Designing a nanobody against a DUF7674 protein

The target is a DUF7674 domain-containing protein from Actinomycetes, and the sequence used here may be just one domain of it. The binding site is a largely helical surface edged by loops, where many acidic side chains lie beside a few hydrophobic ones.

Target sequence: MTTPGVPPTDGTTPQPPAPGAPGGSAPAPAASPDVRFVEELVAELPGFADAYEAHVFNENGVLPHVFFMDVVEETVQAFLGEESDVPDWRRTLDFLEERTGSDTPEVQAVIVTSFLNDLPYPGQPGHDIVRHLPPRMAATFSRIRPKG

Starting nanobody: QVQLQESGGGLVQAGGSLRLSCAASGRTFDIQRTGWFRQAPGKEREFVAAIADAFGRAKYVDSVKGRFTISRDNSKNTVYLEMNSLKPEDTAVYYCGARYRDKLPGRRRETDYYWGQGTQVTVSS

Predicted structure:
Amino acid sequence: MTTPGVPPTDGTTPQPPAPGAPGGSAPAPAASPDVRFVEELVAELPGFADAYEAHVFNENGVLPHVFFMDVVEETVQAFLGEESDVPDWRRTLDFLEERTGSDTPEVQAVIVTSFLNDLPYPGQPGHDIVRHLPPRMAATFSRIRPKG
Amino acid sequence: QVQLQESGGGLVQAGGSLRLSCAASGRTFDIQRTGWFRQAPGKEREFVAAIADAFGRAKYVDSVKGRFTISRDNSKNTVYLEMNSLKPEDTAVYYCGARYRDKLPGRRRETDYYWGQGTQVTVSS
Repeated sequence: MTTPGVPPTDGTTPQPPAPGAPGGSAPAPAASPDVRFVEELVAELPGFADAYEAHVFNENGVLPHVFFMDVVEETVQAFLGEESDVPDWRRTLDFLEERTGSDTPEVQAVIVTSFLNDLPYPGQPGHDIVRHLPPRMAATFSRIRPKG
Repeated sequence: QVQLQESGGGLVQAGGSLRLSCAASGRTFDIQRTGWFRQAPGKEREFVAAIADAFGRAKYVDSVKGRFTISRDNSKNTVYLEMNSLKPEDTAVYYCGARYRDKLPGRRRETDYYWGQGTQVTVSS
């Protein structure tokens, strides 16, 4: 029988620091570009705050490709009108579109492999959202998933 | 409301394979995703893999890509982690965790996840 809400490990441990200089005072580690991208998304679209806080607690830090499993789920829920507690799907698509094609590889990997590639397949609920992708995302989606 | 039971851990030689199972019972219909995490002695818990129940998509930490495969059997409410080409660095207690979609009034962040008790994996050189 599992204990609800209490992991068997110390799931409340603060995010481990990035590797620093040995034995001395190191500068505070900077968040990687994909982690900053997630934090910027949550700051601009506060409807993701609950998912973000749960993610940080349960995943022991920010894992952008895993967090985007939540972003896809909540965006599709919003598109289908199934949940009012999630961010506006059009605003989420606009946020991602502004950053699609940027020269930051870590961010592009998240958008392409963990958002666009993870959208519903034909026959799954919410697949129609692909017809609403803004231009850069639509072009990228057509290349990675030519059959839809 | 959800109970998770891991199994399949053990001792294996480097290069060997194991299959971990995470069987879920109780209110399983609202599980959004199930993931595997591991914790080696003296280290922080780390993410290994997760599978989203709605779309079946899987994500992996880089160090296990190509060696580990997460999968789901909905008829058994069970998620598997197939671990191939095991290395001594994979030695850890492996935990499964399930993210639950149902948000109750007054919910706390940690109650959105249910955890199993863990299963030991030891990879000898």

Numbering runs sequentially along each chain, without an antibody numbering scheme. All structures and shifts in binding here are computed, and none is measured. Each candidate changes the nanobody and is compared with the working design, the best one so far.

We begin with R33V+Y114L. In CDR1, R33 forms salt bridges with target E59 and D70 and rests against M69, while Y114 in CDR3 has no lasting contact. The variant's predicted affinity drops sharply, and no reliable binding pose emerges. Losing a positive charge between two carboxylates is the likely cause, though Y114L may contribute.

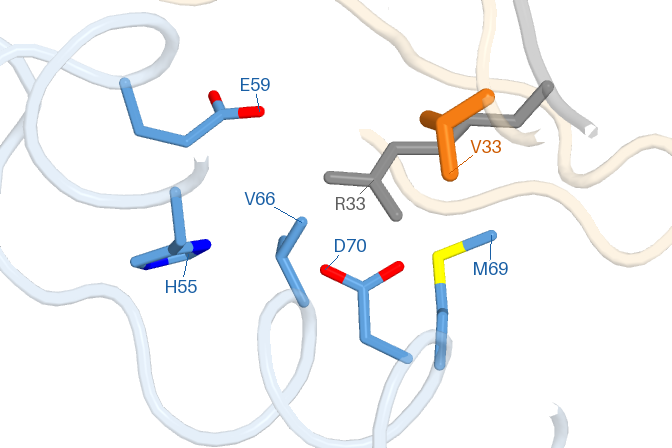
R33V near target E59, M69 and D70, with the old side chain gray, the new one orange and target residues blue. The close-ups each come from a single predicted structure, whose polar contacts are dashed; only those that persist from model to model count as bonds in the text.

Next, I51L+R57W alters CDR2. I51 only grazes target M69, whereas R57 pairs with D118 and hydrogen-bonds to Y121 and the N117 backbone. The computed verdict on binding is strongly unfavorable, again without a trustworthy pose. Tryptophan may be too bulky here, but its effect can't be separated from the leucine's.

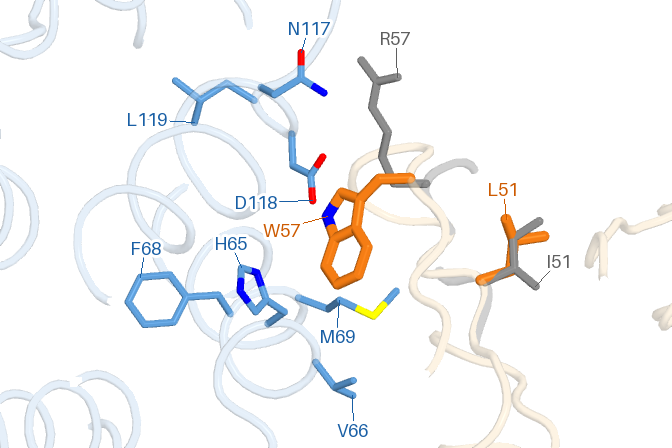
I51L+R57W overlaid on the earlier pose, near target M69, N117 and D118.

The binder is then altered by K103R, at a CDR3 lysine with no steady hold on the target. Its modelled grip loosens greatly, and the binder can't be placed with confidence. The contacts don't explain this response to such a conservative swap.

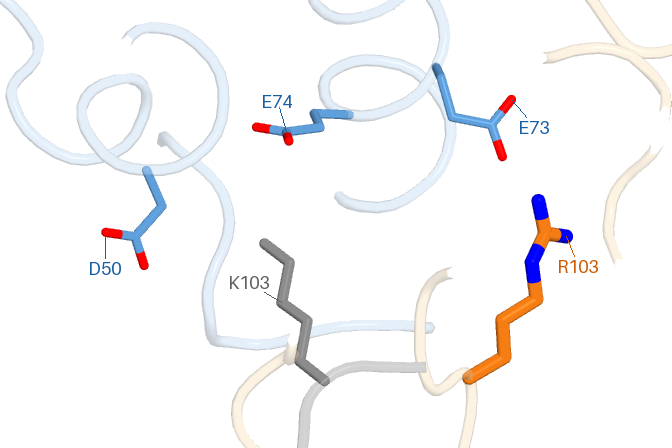
K103R overlaid on the earlier pose, near target D50, E73 and E74.

In A50V+D112Q+Y113P, A50 starts against target M69, D112 has no stable partner, and Y113 leans on N58 and hydrogen-bonds to E59. Modelling suggests the binder loses affinity. V50 still meets target M69 and Q112 reaches F57, but the pose shifts, and both position 113 and R33 lose their bonds to target E59. Those losses plausibly outweigh the new packing.

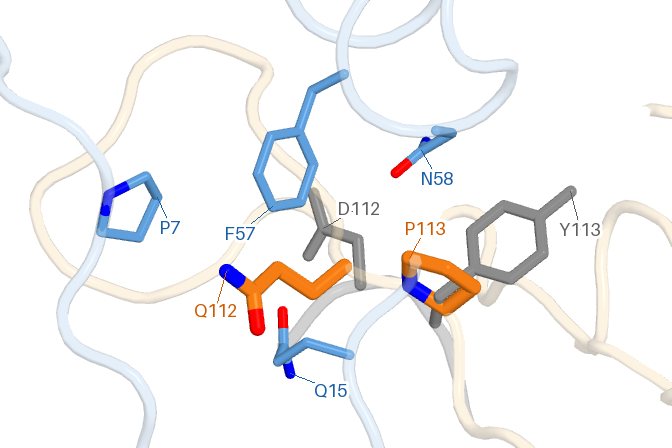
D112Q+Y113P near target F57 and N58, with the old binder overlaid on the new pose.

Q32T+R57N replaces a CDR1 glutamine that skims target D70, E73 and Q77, along with the arginine paired with D118. For predicted binding, this is beneficial, and it becomes the working design. In a shifted pose, T32 brushes target E73 and N57 sits against D118. The old arginine lay close to target R145, so relief of charge repulsion may help, though neither change is tested alone.

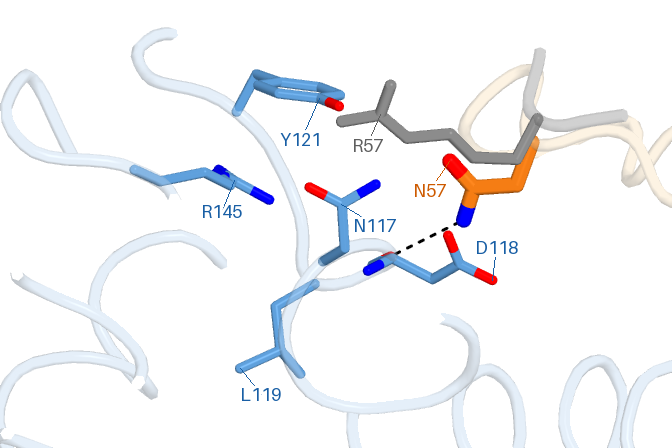
R57N near target D118, Y121 and R145.

A54R lengthens a CDR2 alanine that hardly reaches target E73. Predicted affinity increases, and the change is kept. As the pose adjusts, R54 makes salt bridges with target E73 and E82 and lies against V76. Arginine seems well suited, offering a long aliphatic stem to the valine and a charged tip to the glutamates.

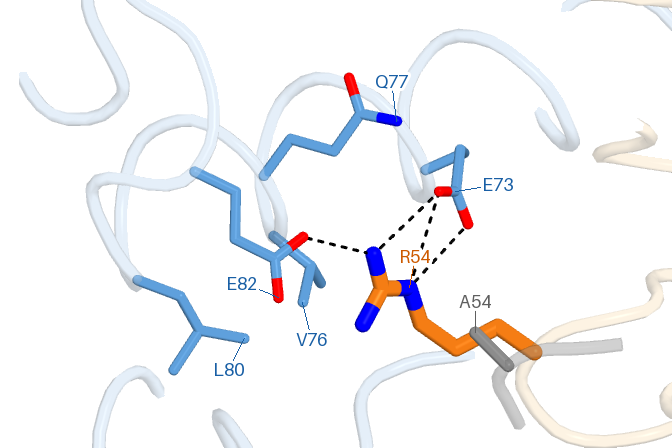
A54R near target E73, V76 and E82.

I51F+R54S+N57G changes that arginine, the isoleucine grazing target M69, and the asparagine now hydrogen-bonded to target D118. The modelled verdict is heavily unfavorable, with no dependable pose. Serine can't make the salt bridges and glycine has no side chain to offer, which probably weakens two anchors at once. The bulkier F51 may also matter.

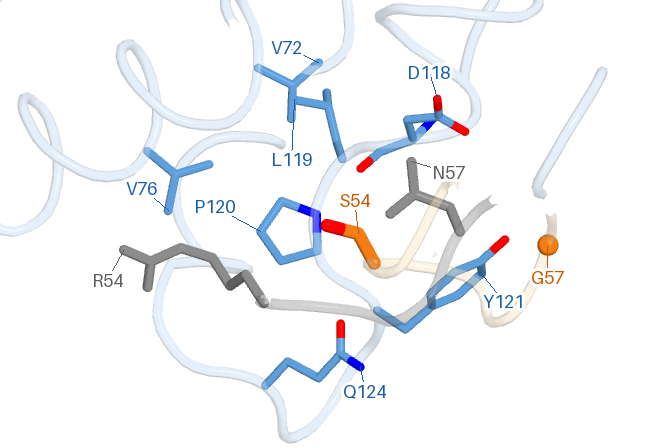
R54S+N57G overlaid on the earlier pose, near target V76, D118 and Y121.

I51V+N57R+Y113H revisits the residues by target M69 and D118, plus the tyrosine touching target N58 and E59. The binder's predicted grip stays about as it was, and the working design stands. The pose moves, V51 still grazes target M69, R57 makes a backbone hydrogen bond with D118, and H113 bonds to N58. Gains and losses may cancel, and arginine at 57 is evidently tolerable in this setting.

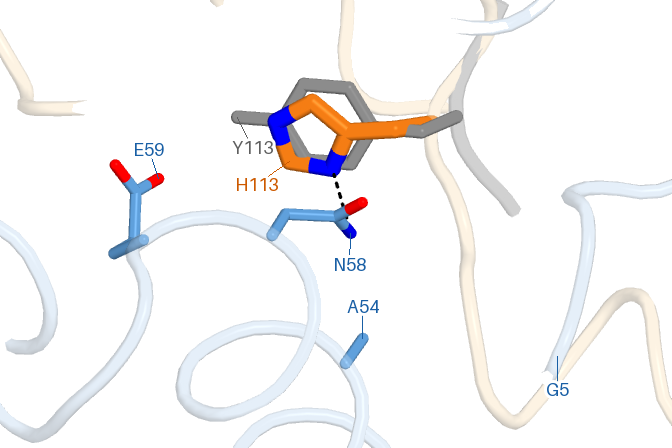
Y113H near target A54, N58 and E59.

T32R+A50K puts positive charges where T32 rests on target E73 and A50 on target M69. The models suggest a large loss of affinity and settle on no convincing pose. Even on an acidic surface, charge needs room and a partner, and a lysine crowded against methionine may have neither. R32 could share the blame.

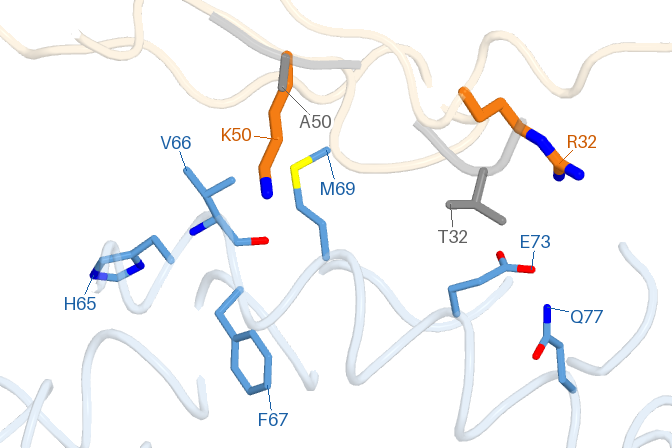
T32R+A50K overlaid on the earlier pose, near target V66, M69 and E73.

In D30S+R99Y+K103R, D30 has no regular contact, CDR3's R99 forms salt bridges with target D70 and E74, and K103 just brushes target E83. The combination is predicted to benefit binding, and all three changes go forward. Y99 gives up the salt bridges but keeps the packing against target A51 and D70, while S30 and R103 add no contacts. Binder R33 gains packing with target V66, and Y113 with E59, so a snugger fit may be responsible. No single change can be credited, and K103R's earlier result alone suggests that context matters.

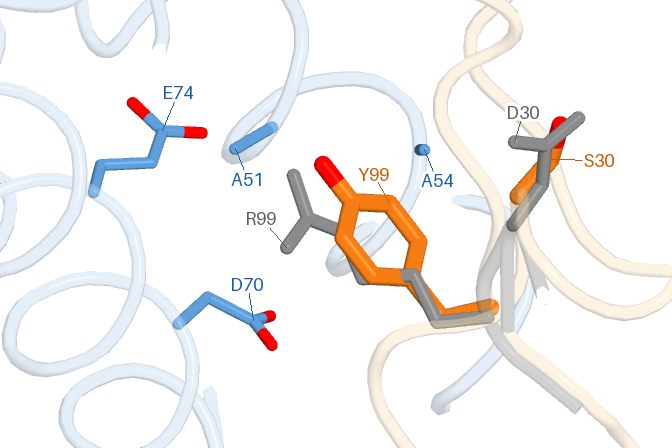
D30S+R99Y, with target A51, D70 and E74.

R54Y replaces the arginine bridging target E73 and E82 with an aromatic ring. Computed affinity falls steeply. The pose shifts and Y54 makes only glancing contact with target Q77. Because this change comes alone, it is good evidence that the position favors a long, positive side chain.

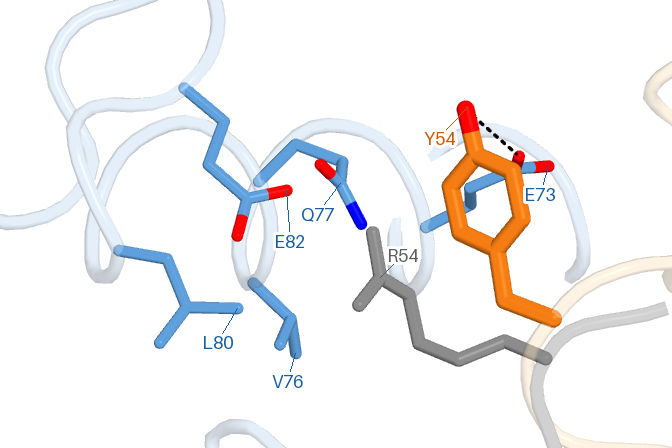
R54Y near target E73, Q77 and E82.

D112Y changes an aspartate that by now hydrogen-bonds to target N58. The predicted verdict is unfavorable. Y112 barely reaches target P8, and in the altered pose binder R33 and Y99 lose their packing against target V66 and A51. The ring seems to cost a polar contact without finding a pocket.

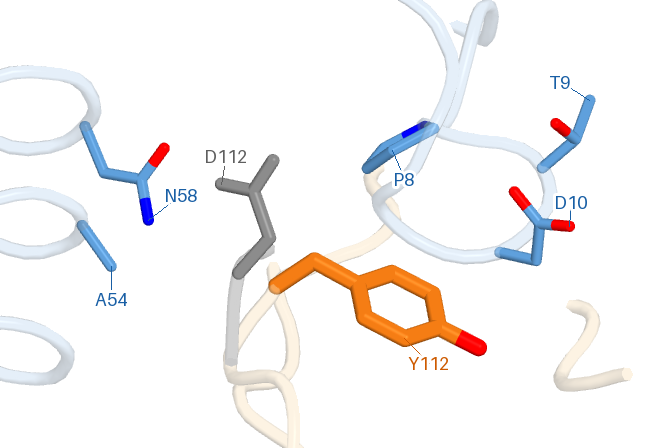
D112Y near target P8 and N58.

R33T+R107Y+D112T alters the arginine between target E59 and D70, a CDR3 arginine with no steady partner, and the aspartate bonded to target N58. The modelled grip becomes much looser. The pose shifts, T33 only skims target M69 and D70, and neither Y107 nor T112 engages. As with valine, a short neutral residue at 33 can't make the salt bridges, a likely cause although the change isn't isolated.

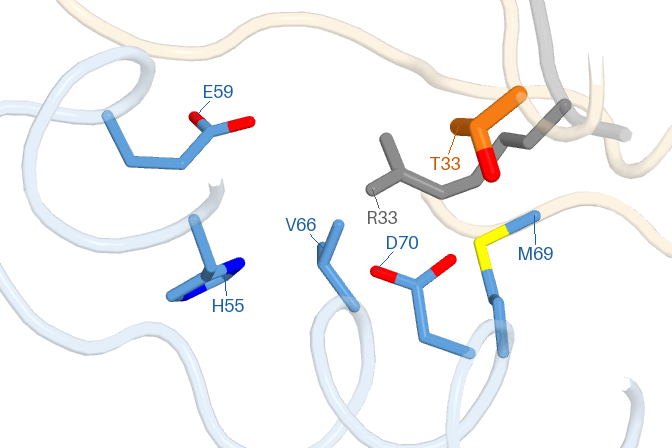
R33T near target E59, M69 and D70.

In T32Y+F55N, T32 starts against target E73, and F55 in CDR2 against target P120 and Q124. Modelling indicates that the binder loses affinity. Y32 adds a hydrogen bond to target Q77, and N55 makes one to the D118 backbone, but the phenylalanine's packing is gone. New hydrogen bonds may be poor compensation for a ring lying on a proline.

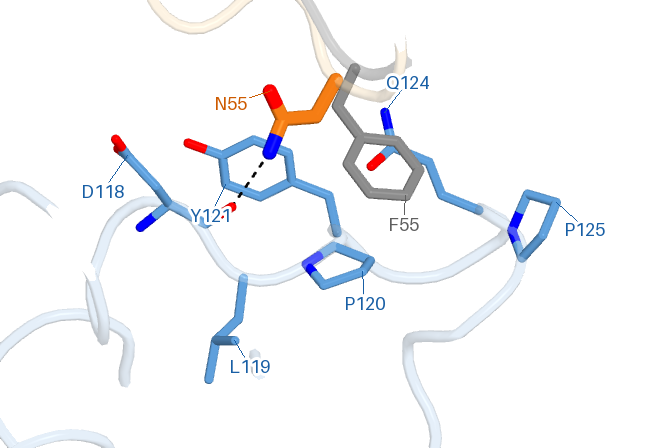
F55N near target D118, P120 and Q124.

R54Y+F55L+R103I replaces the arginine at target E73 and E82, the ring on P120, and the arginine brushing E83. It is highly detrimental to predicted binding. In a shifted pose, Y54 lies against target E73, V76 and L80, L55 keeps contact with P120, and I103 still just brushes E83. Tyrosine packs better this time, so the missing salt bridges are the likely common thread between the two R54Y candidates.

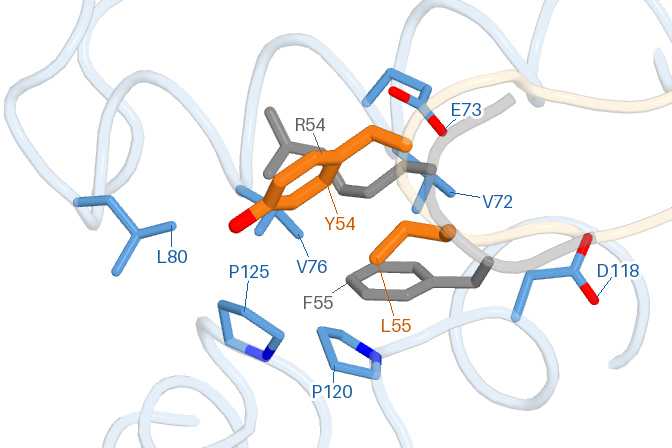
R54Y+F55L near target E73, V76, L80 and P120.

The best design overall carries D30S+Q32T+A54R+R57N+R99Y+K103R. Its predicted binding is far better than the starting nanobody's, and its interface is modelled with confidence.

Final nanobody: QVQLQESGGGLVQAGGSLRLSCAASGRTFSITRTGWFRQAPGKEREFVAAIADRFGNAKYVDSVKGRFTISRDNSKNTVYLEMNSLKPEDTAVYYCGAYYRDRLPGRRRETDYYWGQGTQVTVSS

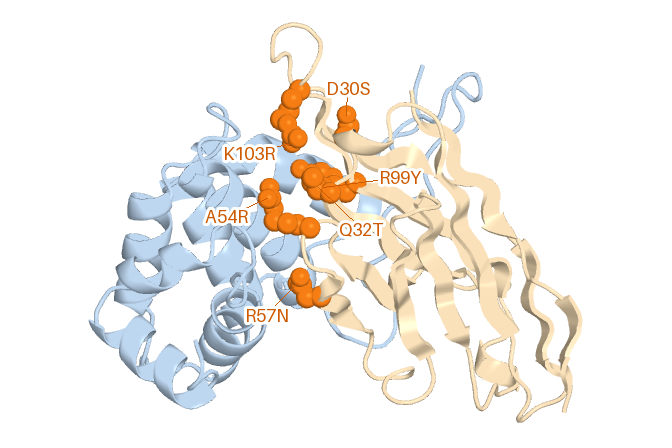
The final complex, with the target pale blue, the binder pale orange and side chains that differ from the start as orange spheres.

For this target, the predictions favor arginines that each reach two acidic residues: R54 at target E73 and E82, the best-supported case, and R33 at target E59 and D70. Binder K59 also pairs with target D118, and framework F47 covers target L63 and V66, though neither is varied here.

Around these, the models favor hydrophobic packing, with F55 on target P120, Y99 on target A51 and a small A50 against target M69. Compact polar residues suit positions 32, 57 and 112, while Y113 links target N58 and E59. The changes to avoid are neutral replacements for the two arginines, big rings at 57 or 112, and extra positive charge where no acidic partner is within reach.